# A minibinder against a DUF6966 protein, side chain by side chain

Our target is a DUF6966 domain-containing protein from Cnuibacter physcomitrellae, or possibly one domain of it.

Here is its sequence: METAQEFAETCRVLSQHLAENGRADWAATFERLADRAEEADGPDRVREVASDALALYGGMGSFADLVLLASSSGSREPDERLDRLRSALHRSAVALR

And here is the starting minibinder, 71 residues long: MRELFPKILRKLIRYFERNYPGEFRRVKRQFDVILRYLDEVDEISEEDLLYYMRRIYRRYRKYVREVLRDL

Folding the sequences together gives this model.
């Protein structure tokens, strides 16, 4: 069973990963979503947060397309982890909206 | 292929500039990350290259078909 707390935790793990890989702009977005999910006082508010999260995946060049490639490194591991976290958040948000 | 992938990315950027100006800057920003990486790295494993190629080709499939038609 997916909960707003599990959604918020996924947002925070994702935010940390983004910050560690040079995307503080995106990290702040997911921290804000986590805060809103934790502060939600009813199912309507939770659905709003989940819907706002899903809106980030829309369109070409959106969050769905983000890659973290380092300029001097060949490692794809940070992008593989991003893919897993992005998929987990998407599933969580779909379950809550 | 390491040489083909950047060519397709640049063709996609031009395709979006011409046909989808509202999305163009976001798409270009994302593709420029990959293009810069491929230009700067000495070696990329085949596995890593295929990972990024598959990701782009799956996501942008119909647009890749359009730009490949001209090749």
């Amino acid at each position: 069973m997916e909960t707003a707390q599990e959604f918020a935790e996924t947002c925070r793990v994702l935010s940390q990963h983004l910050a560690e890989n040079g995307r503080a702009d995106w990290a702040a977005t997911f921290e804000r979503l986590a805060d809103r999910a934790e502060e939600a006082d009813g199912p309507d508010r939770v659905r709003e947060v989940a819907s706002d999260a899903l809106a980030l995946y829309g369109g070409m060049g959106s969050f769905a397309d983000l890659v973290l490639l380092a300029s001097s490194s060949g490692s794809r591991e940070p992008d593989e982890r991003l893919d897993r976290l992005r998929s987990a958040l998407h599933r969580s948000a779909v379950a809550l909206r | 292929m390491r040489e083909l992938f950047p060519k397709i990315l640049r063709k996609l950027i031009r395709y979006f500039e011409r046909n989808y100006p509202g999305e163009f800057r976001r798409v270009k920003r994302q593709f420029d990350v990959i293009l810069r990486y491929l230009d700067e790295v000495d070696e990329i494993s085949e596995e890593d290259l295929l990972y990024y190629m598959r990701r782009i080709y799956r996501r942008y499939r119909k647009y890749v078909r359009e730009v490949l038609r001209d090749l």

The site on the target has two parts. One is made of loops, with hydrophobic M60, L66, V67 and L69, exposed backbone around G59 and G61, and acidic D65 in a short helical stretch between them. The other is a charged helix bearing R76, D79, E80, D83 and R86. The binder meets them mainly with its second and third helices.

Every structure and outcome here is a computed prediction, plausible but untested by experiment. Each design adds substitutions to the best binder so far, which we'll call the template.

## The charged helix and the loops beside it

We begin with Q30K/Y51E. The binder's Q30, on helix 2, lies against target D65 and L66. Its Y51, on helix 3, covers target R76, D79 and E80 and hydrogen bonds to D83 and the D79 backbone. In this binder, the pair is predicted to reduce binding sharply. The model cannot place the variant reliably. A glutamate among three target acids is a plausible culprit, although two things change at once.

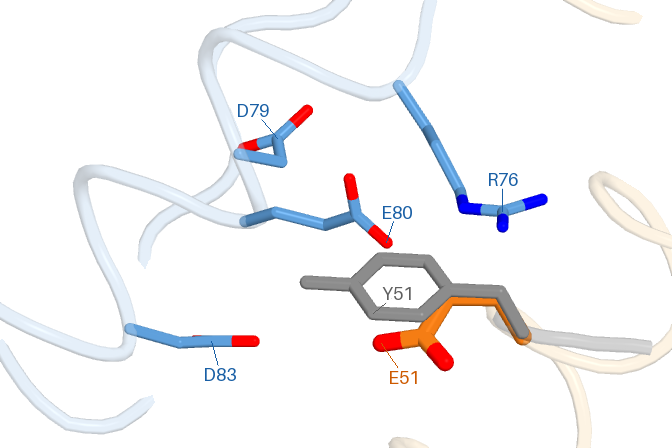
Y51E, overlaid on the template's pose, with the old side chain gray, the new one orange, and target R76, D79, E80 and D83 blue. Throughout, dashed lines are the polar contacts of just the one model drawn; the text counts only contacts that most of the models share.

R26E/Y51M replaces that same tyrosine, along with the binder's R26, which hydrogen bonds to the target's M60 backbone and touches G61. Modeling suggests that the binder loses much of its affinity. No dependable complex emerges. Glutamate cannot donate arginine's hydrogen bond, and methionine lacks a flat ring, so either could contribute.

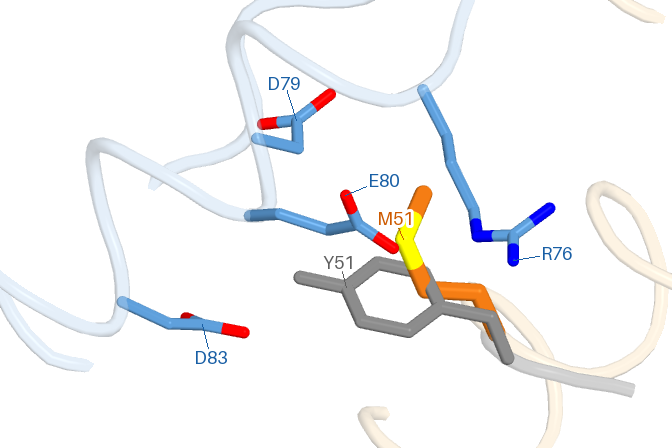
Y51M beside target R76, D79, E80 and D83.

Now take I13L/Y51F. The binder's I13, on helix 1, has no lasting target contact, while Y51 again faces the charged helix. In this model, the pair appears to leave the binder better at binding, and it becomes the template. F51 still covers target R76, D79 and E80 without the hydrogen bonds, which suggests that the ring matters more than the hydroxyl. Elsewhere, binder Y20, I34 and Y60 gain contacts with target M60, V67 and G61, respectively, while binder Y37 stops resting on target G74. We can't separate out the share of I13L.

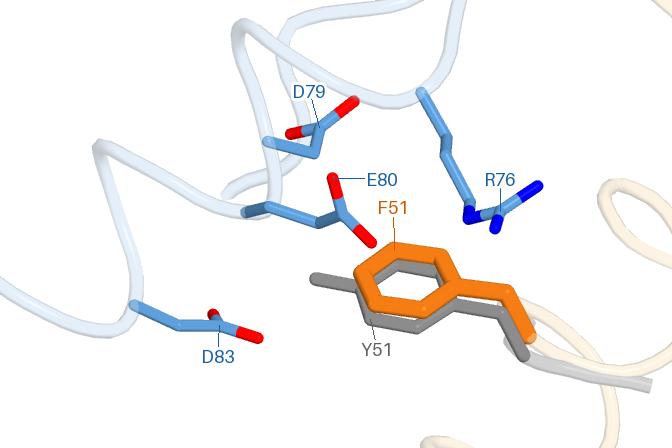
Y51F with target R76, D79, E80 and D83.

R26Y/Y37K changes two helix 2 residues: R26, at the target's M60 backbone, G61 and S62, and Y37, against target L69. The prediction flags a possible large loss of affinity. The binding geometry is unresolved, but tyrosine may fit the backbone site poorly, and lysine may cover the leucine less well.

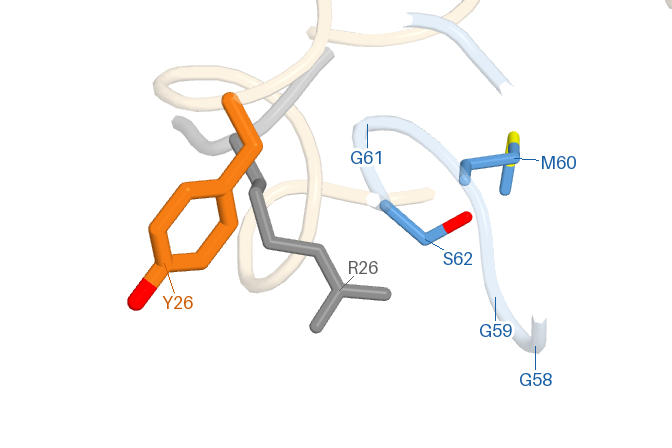
R26Y along the target loop from G58 to S62.

In V33R/F51M, we replace the binder's V33, which touches target V67, and its F51 ring on the charged helix. In this variant, the predicted interaction is greatly weakened, with no trustworthy arrangement to inspect. Methionine at binder position 51 has now appeared in two poor designs, hinting that a ring is preferred, though neither isolates it.

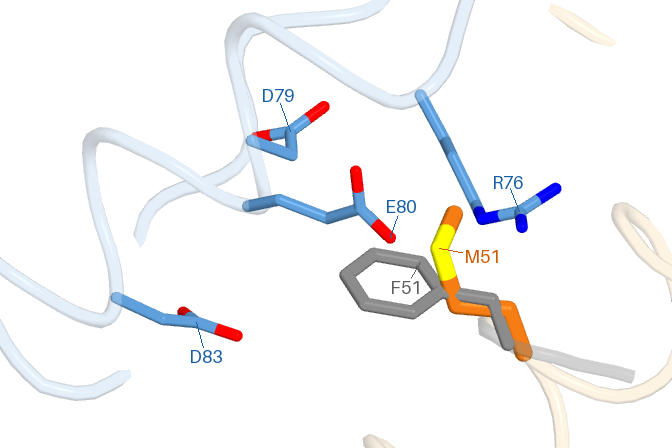
F51M, overlaid on the template's pose, with target R76, D79, E80 and D83.

F51Y/Y60K returns tyrosine to the charged helix and replaces the binder's Y60, which lies against target M60 and D65 and hydrogen bonds to D65 and the G61 backbone. Here the substitutions are expected to cut binding severely, and the binder's placement becomes uncertain. Since the starting binder accommodates Y51, suspicion falls mainly on Y60K.

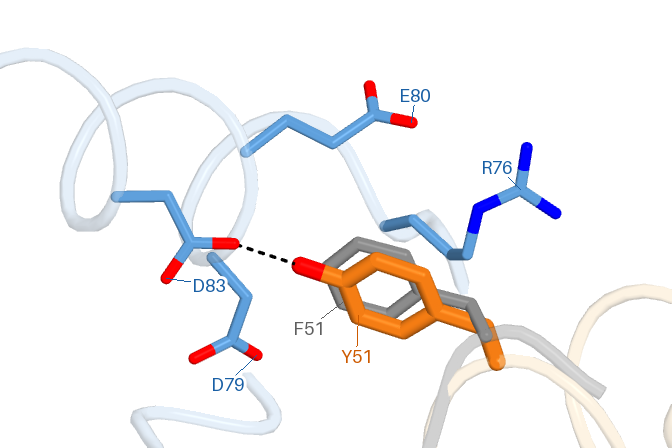
F51Y facing target R76, D79, E80 and D83.

## Around the target's M60, D65 and V67

Consider Q30K/R59E. The binder's Q30 touches target G61, D65 and L66, and its R59 makes a salt bridge with target D65 and a hydrogen bond to the G59 backbone. Modeling suggests a steep drop in affinity. There is no reliable structure, but turning an aspartate's positive partner into another acid would likely cause repulsion.

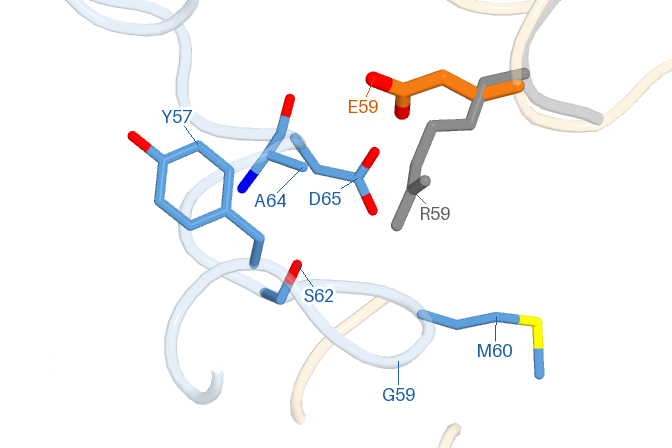
R59E, overlaid on the template's pose, near target G59, M60, A64 and D65.

E23L/Q30S shortens that glutamine and replaces the binder's E23, which rests on target M60. In this model, the binder appears far worse at binding. Its L23 still touches the methionine, but S30 only grazes target D65, L66 and V67. Binder F16 and Y20 lose target M60, although binder Y63 gains it, and binder R29 approaches the like-charged target R23. Serine may be too short to fill the middle of the interface.

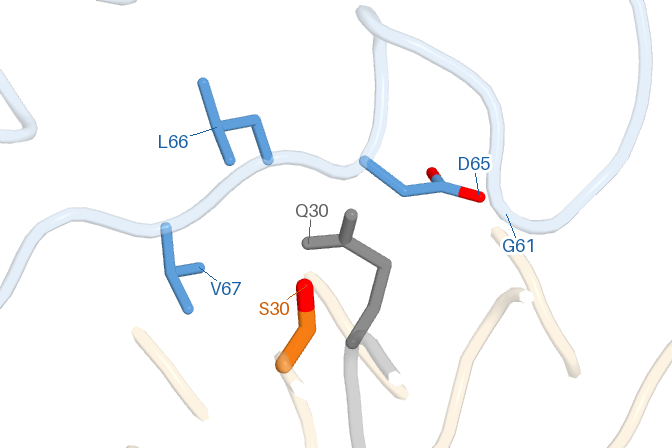
Q30S opposite target G61, D65, L66 and V67.

F16Y/V27W enlarges two binder residues that both touch target M60. The flag here is for a major predicted loss of affinity. The model settles on no clear complex. Perhaps the space around the methionine cannot take tryptophan's bulk or an added hydroxyl.

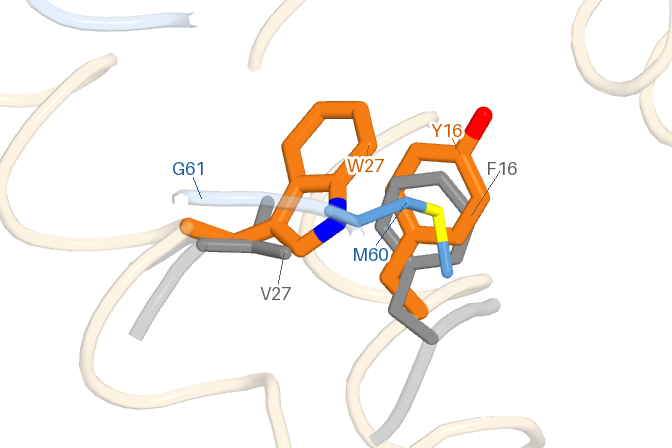
V27W and F16Y around target M60 and G61.

Next comes V27T/R59N, at the binder's valine beside target M60 and its arginine bridging to target D65. In this variant, the computed interaction is weakened. Binder T27 hardly reaches target M60 and G61. Binder N59 hydrogen bonds to target D65, but the salt bridge and the bond to the G59 backbone are gone. Lost charge, shorter reach and a more polar neighbor for the methionine could all contribute.

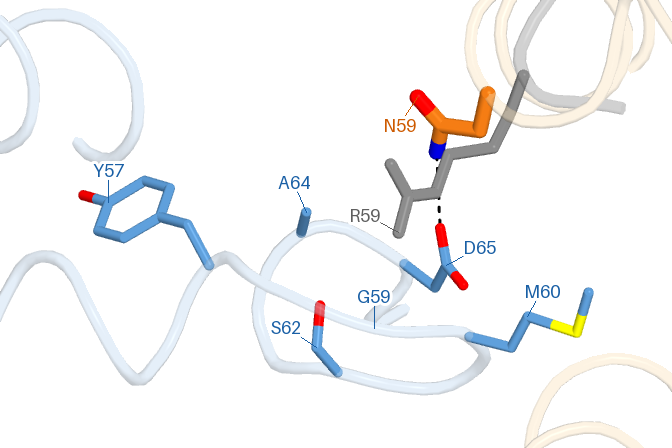
R59N near target G59, M60, A64 and D65.

V33T/Y52L changes the binder's V33, on target V67, and its Y52, which spans target V67, L69, R76 and D79 and hydrogen bonds to D79. In this binder, the pair greatly reduces predicted binding. T33 has no lasting contact, and L52 retains only target L69. Binder Q30, D48 and F51 lose contacts too. The tyrosine probably ties the hydrophobic loop to the charged helix in a way leucine cannot.

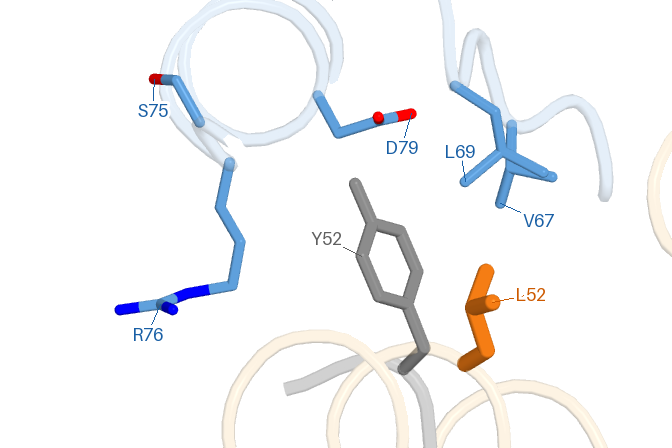
Y52L among target V67, L69, S75, R76 and D79.

With F16Y/R26W, we're back at target M60, which binder F16 touches and whose backbone binder R26 hydrogen bonds to. Modeling suggests that much of the affinity is lost. Without a credible complex, contacts can't tell us why. Both designs containing F16Y fare badly, but so do both with an aromatic residue at binder position 26.

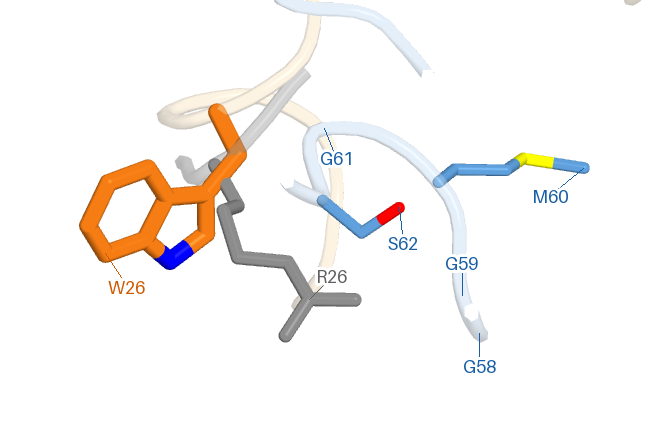
R26W along target G58, G59, M60, G61 and S62.

R26A/R59K replaces two binder arginines, the first at the target's M60 backbone and the second at its G59 and D65. In this model, the pair appears to leave the binder worse at binding. Binder K59 keeps the salt bridge and backbone bond and adds a hydrogen bond to target S62, whereas binder A26 scarcely meets the loop. That points toward R26A as the cost, without proving it.

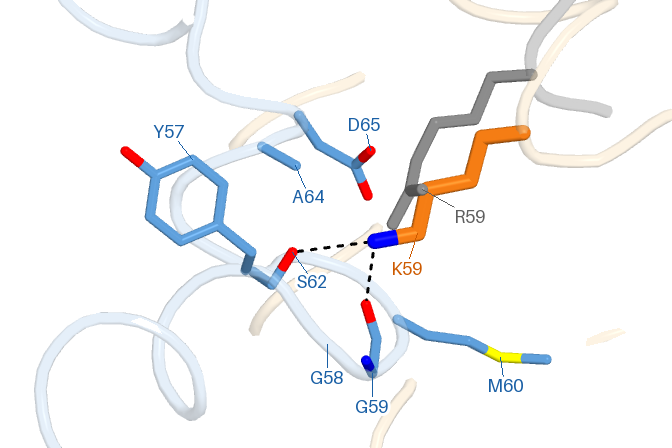
R59K with target G59, S62, A64 and D65.

Now R55H/Y60E. The binder's R55 hydrogen bonds to the target's L66 backbone and bridges to D83, while sitting near the target's positive R86. Binder Y60 engages target M60, G61 and D65. This pair is flagged for a possible heavy loss in modeled affinity. The geometry is uncertain, but Y60E removes a ring and would put an acid next to target D65, a likely penalty.

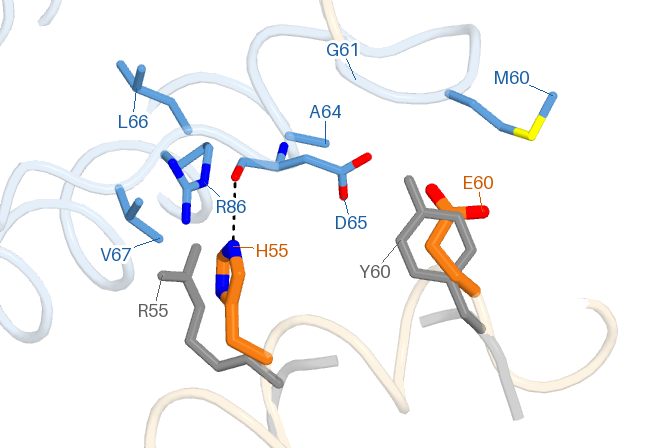
R55H and Y60E with target M60, G61, D65, L66 and R86.

F16V/Y20K exchanges two binder rings that touch target M60, one on helix 1 and one in the following loop. In this variant, the interaction is predicted to weaken. K20 still reaches the methionine, but V16 makes no lasting contact, and binder Y60 loses some contact with target G61 and D65. The rings may help both to enclose the methionine and to position their neighbors.

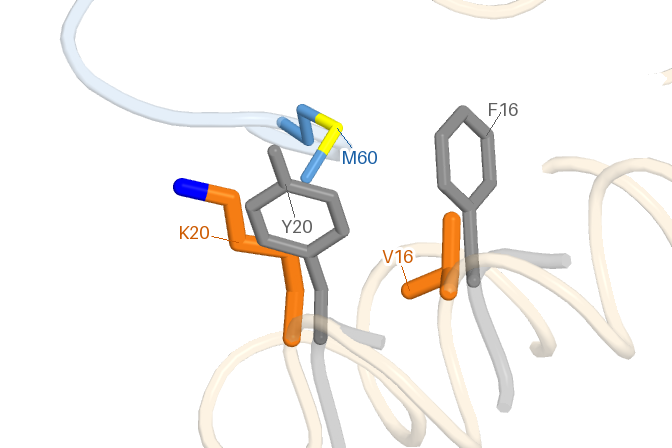
Y20K and F16V around target M60.

D42E/Y60M pairs a binder loop residue that has no regular target contact with the tyrosine at target M60, G61 and D65. In this binder, the substitutions are expected to reduce binding drastically, and no reliable placement is found. Lysine, glutamate and methionine at binder position 60 all accompany large losses, so tyrosine's combination of ring and hydroxyl probably matters.

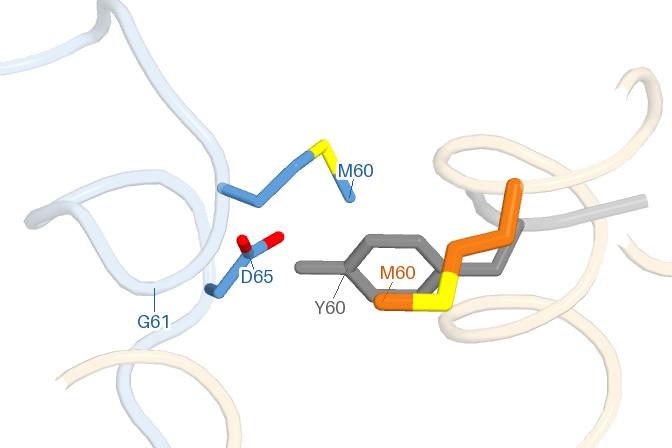
Y60M beside target M60, G61 and D65.

## Between the target's V67 and R86

Our template still carries just I13L/Y51F, and to it we add R14E/V33K. Binder R14 has no persistent target contact, and binder V33 leans on target V67. Modeling suggests that the binder gains affinity, making this the new template. K33 still touches target V67 and now hydrogen bonds to its backbone, as does binder Q30. Binder F51 reaches target D83, though binder Y52 loses target V67 and binder Y60 its bond to target G61. Lysine offers a hydrocarbon stem and a donor tip, which may outweigh its closeness to the target's positive R23. R14E could also help, in ways the contacts don't show.

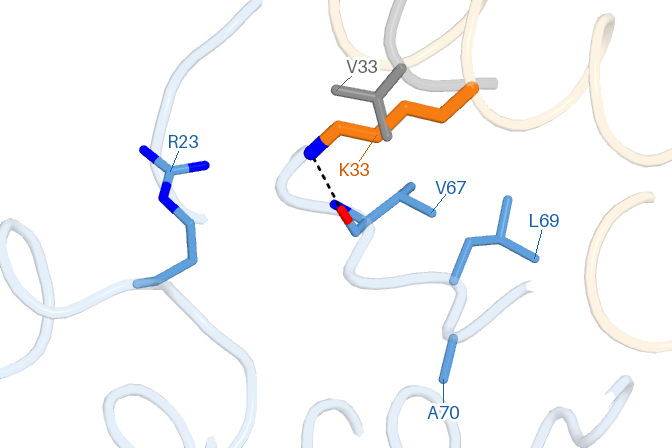
V33K with target R23, V67, L69 and A70.

V27Y/R55W places rings at the binder's V27, beside target M60, and its R55, among target L66, D83 and R86. In this model, the binder appears much worse at binding. Y27 keeps target M60 and bonds to the G61 backbone, W55 lies on target D65 and V67, and binder R58 bridges to target D83. But binder K33 loses its backbone bond, and binder F51 loses target D83. The bulky rings may make their own contacts at their neighbors' expense.

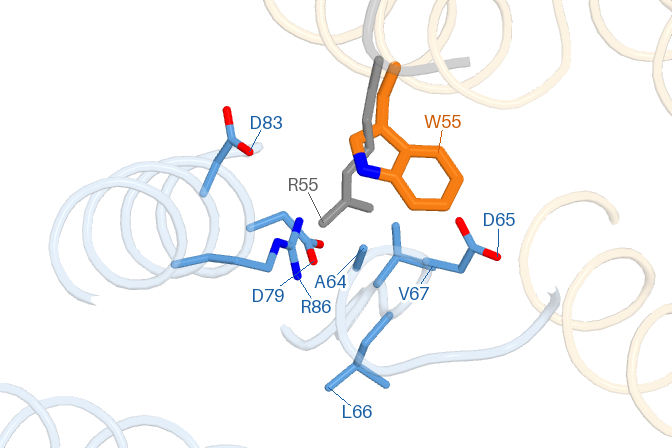
R55W among target D65, L66, V67, D83 and R86.

I44V/R55L replaces that same arginine, along with binder I44, a loop residue with no sustained target contact. The prediction flags a possible gain in affinity, and this design becomes the template. L55 only brushes target V67, D83 and R86. Binder R58 takes over the salt bridge to target D83, while binder V27 loses target M60. A modest, neutral side chain may ease repulsion without crowding, but binder R58 now sits near target R86 itself. The contacts don't fully explain the gain, and I44V may share in it.

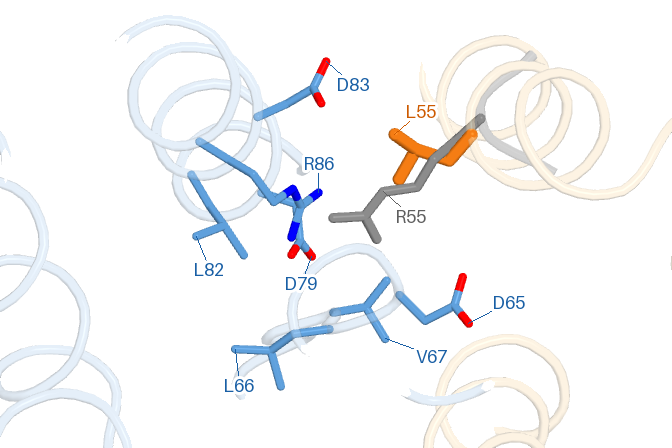
R55L among target L66, V67, D79, D83 and R86.

## The whole interface

That template is the best design overall. It carries I13L/R14E/V33K/I44V/Y51F/R55L, has a confidently modeled interface, and is predicted to bind far better than the starting binder.

Here is its sequence: MRELFPKILRKLLEYFERNYPGEFRRVKRQFDKILRYLDEVDEVSEEDLLFYMRLIYRRYRKYVREVLRDL

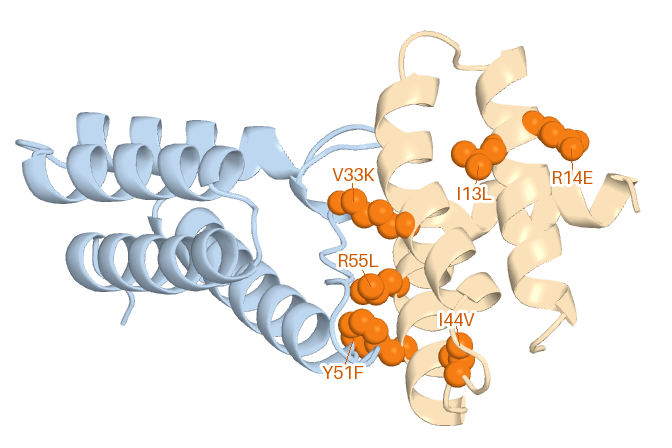
The final complex, with the target pale blue, the binder pale orange, and side chains that differ from the start as orange spheres.

So what does this target want? Because the substitutions come in pairs, the lessons for single positions are inferences. Around target M60, the predictions favor aromatic residues at binder positions 16, 20 and 60, a compact valine at 27, and an arginine at 26 to reach the backbone. Target D65 is best served by the binder's Y60 hydroxyl and a long positive side chain at 59.

Along target V67 and L69, they favor long hydrogen bond donors, binder Q30 and K33, with hydrophobic cover from I34 and Y37. At the charged helix, they favor a ring at binder position 51, a tyrosine at 52 to bond with target D79, and salt bridges from binder D48 to target R76 and from binder R58 to target D83. Binder position 55 can make do with a leucine that contributes little contact.

The predictions argue against acids at binder positions 51, 59 and 60, where the target is already acidic, against large rings at 26, 27 and 55, and against shortening the side chains that reach the loop backbone. Every design that gives up an aromatic ring at the interface is predicted to bind less well.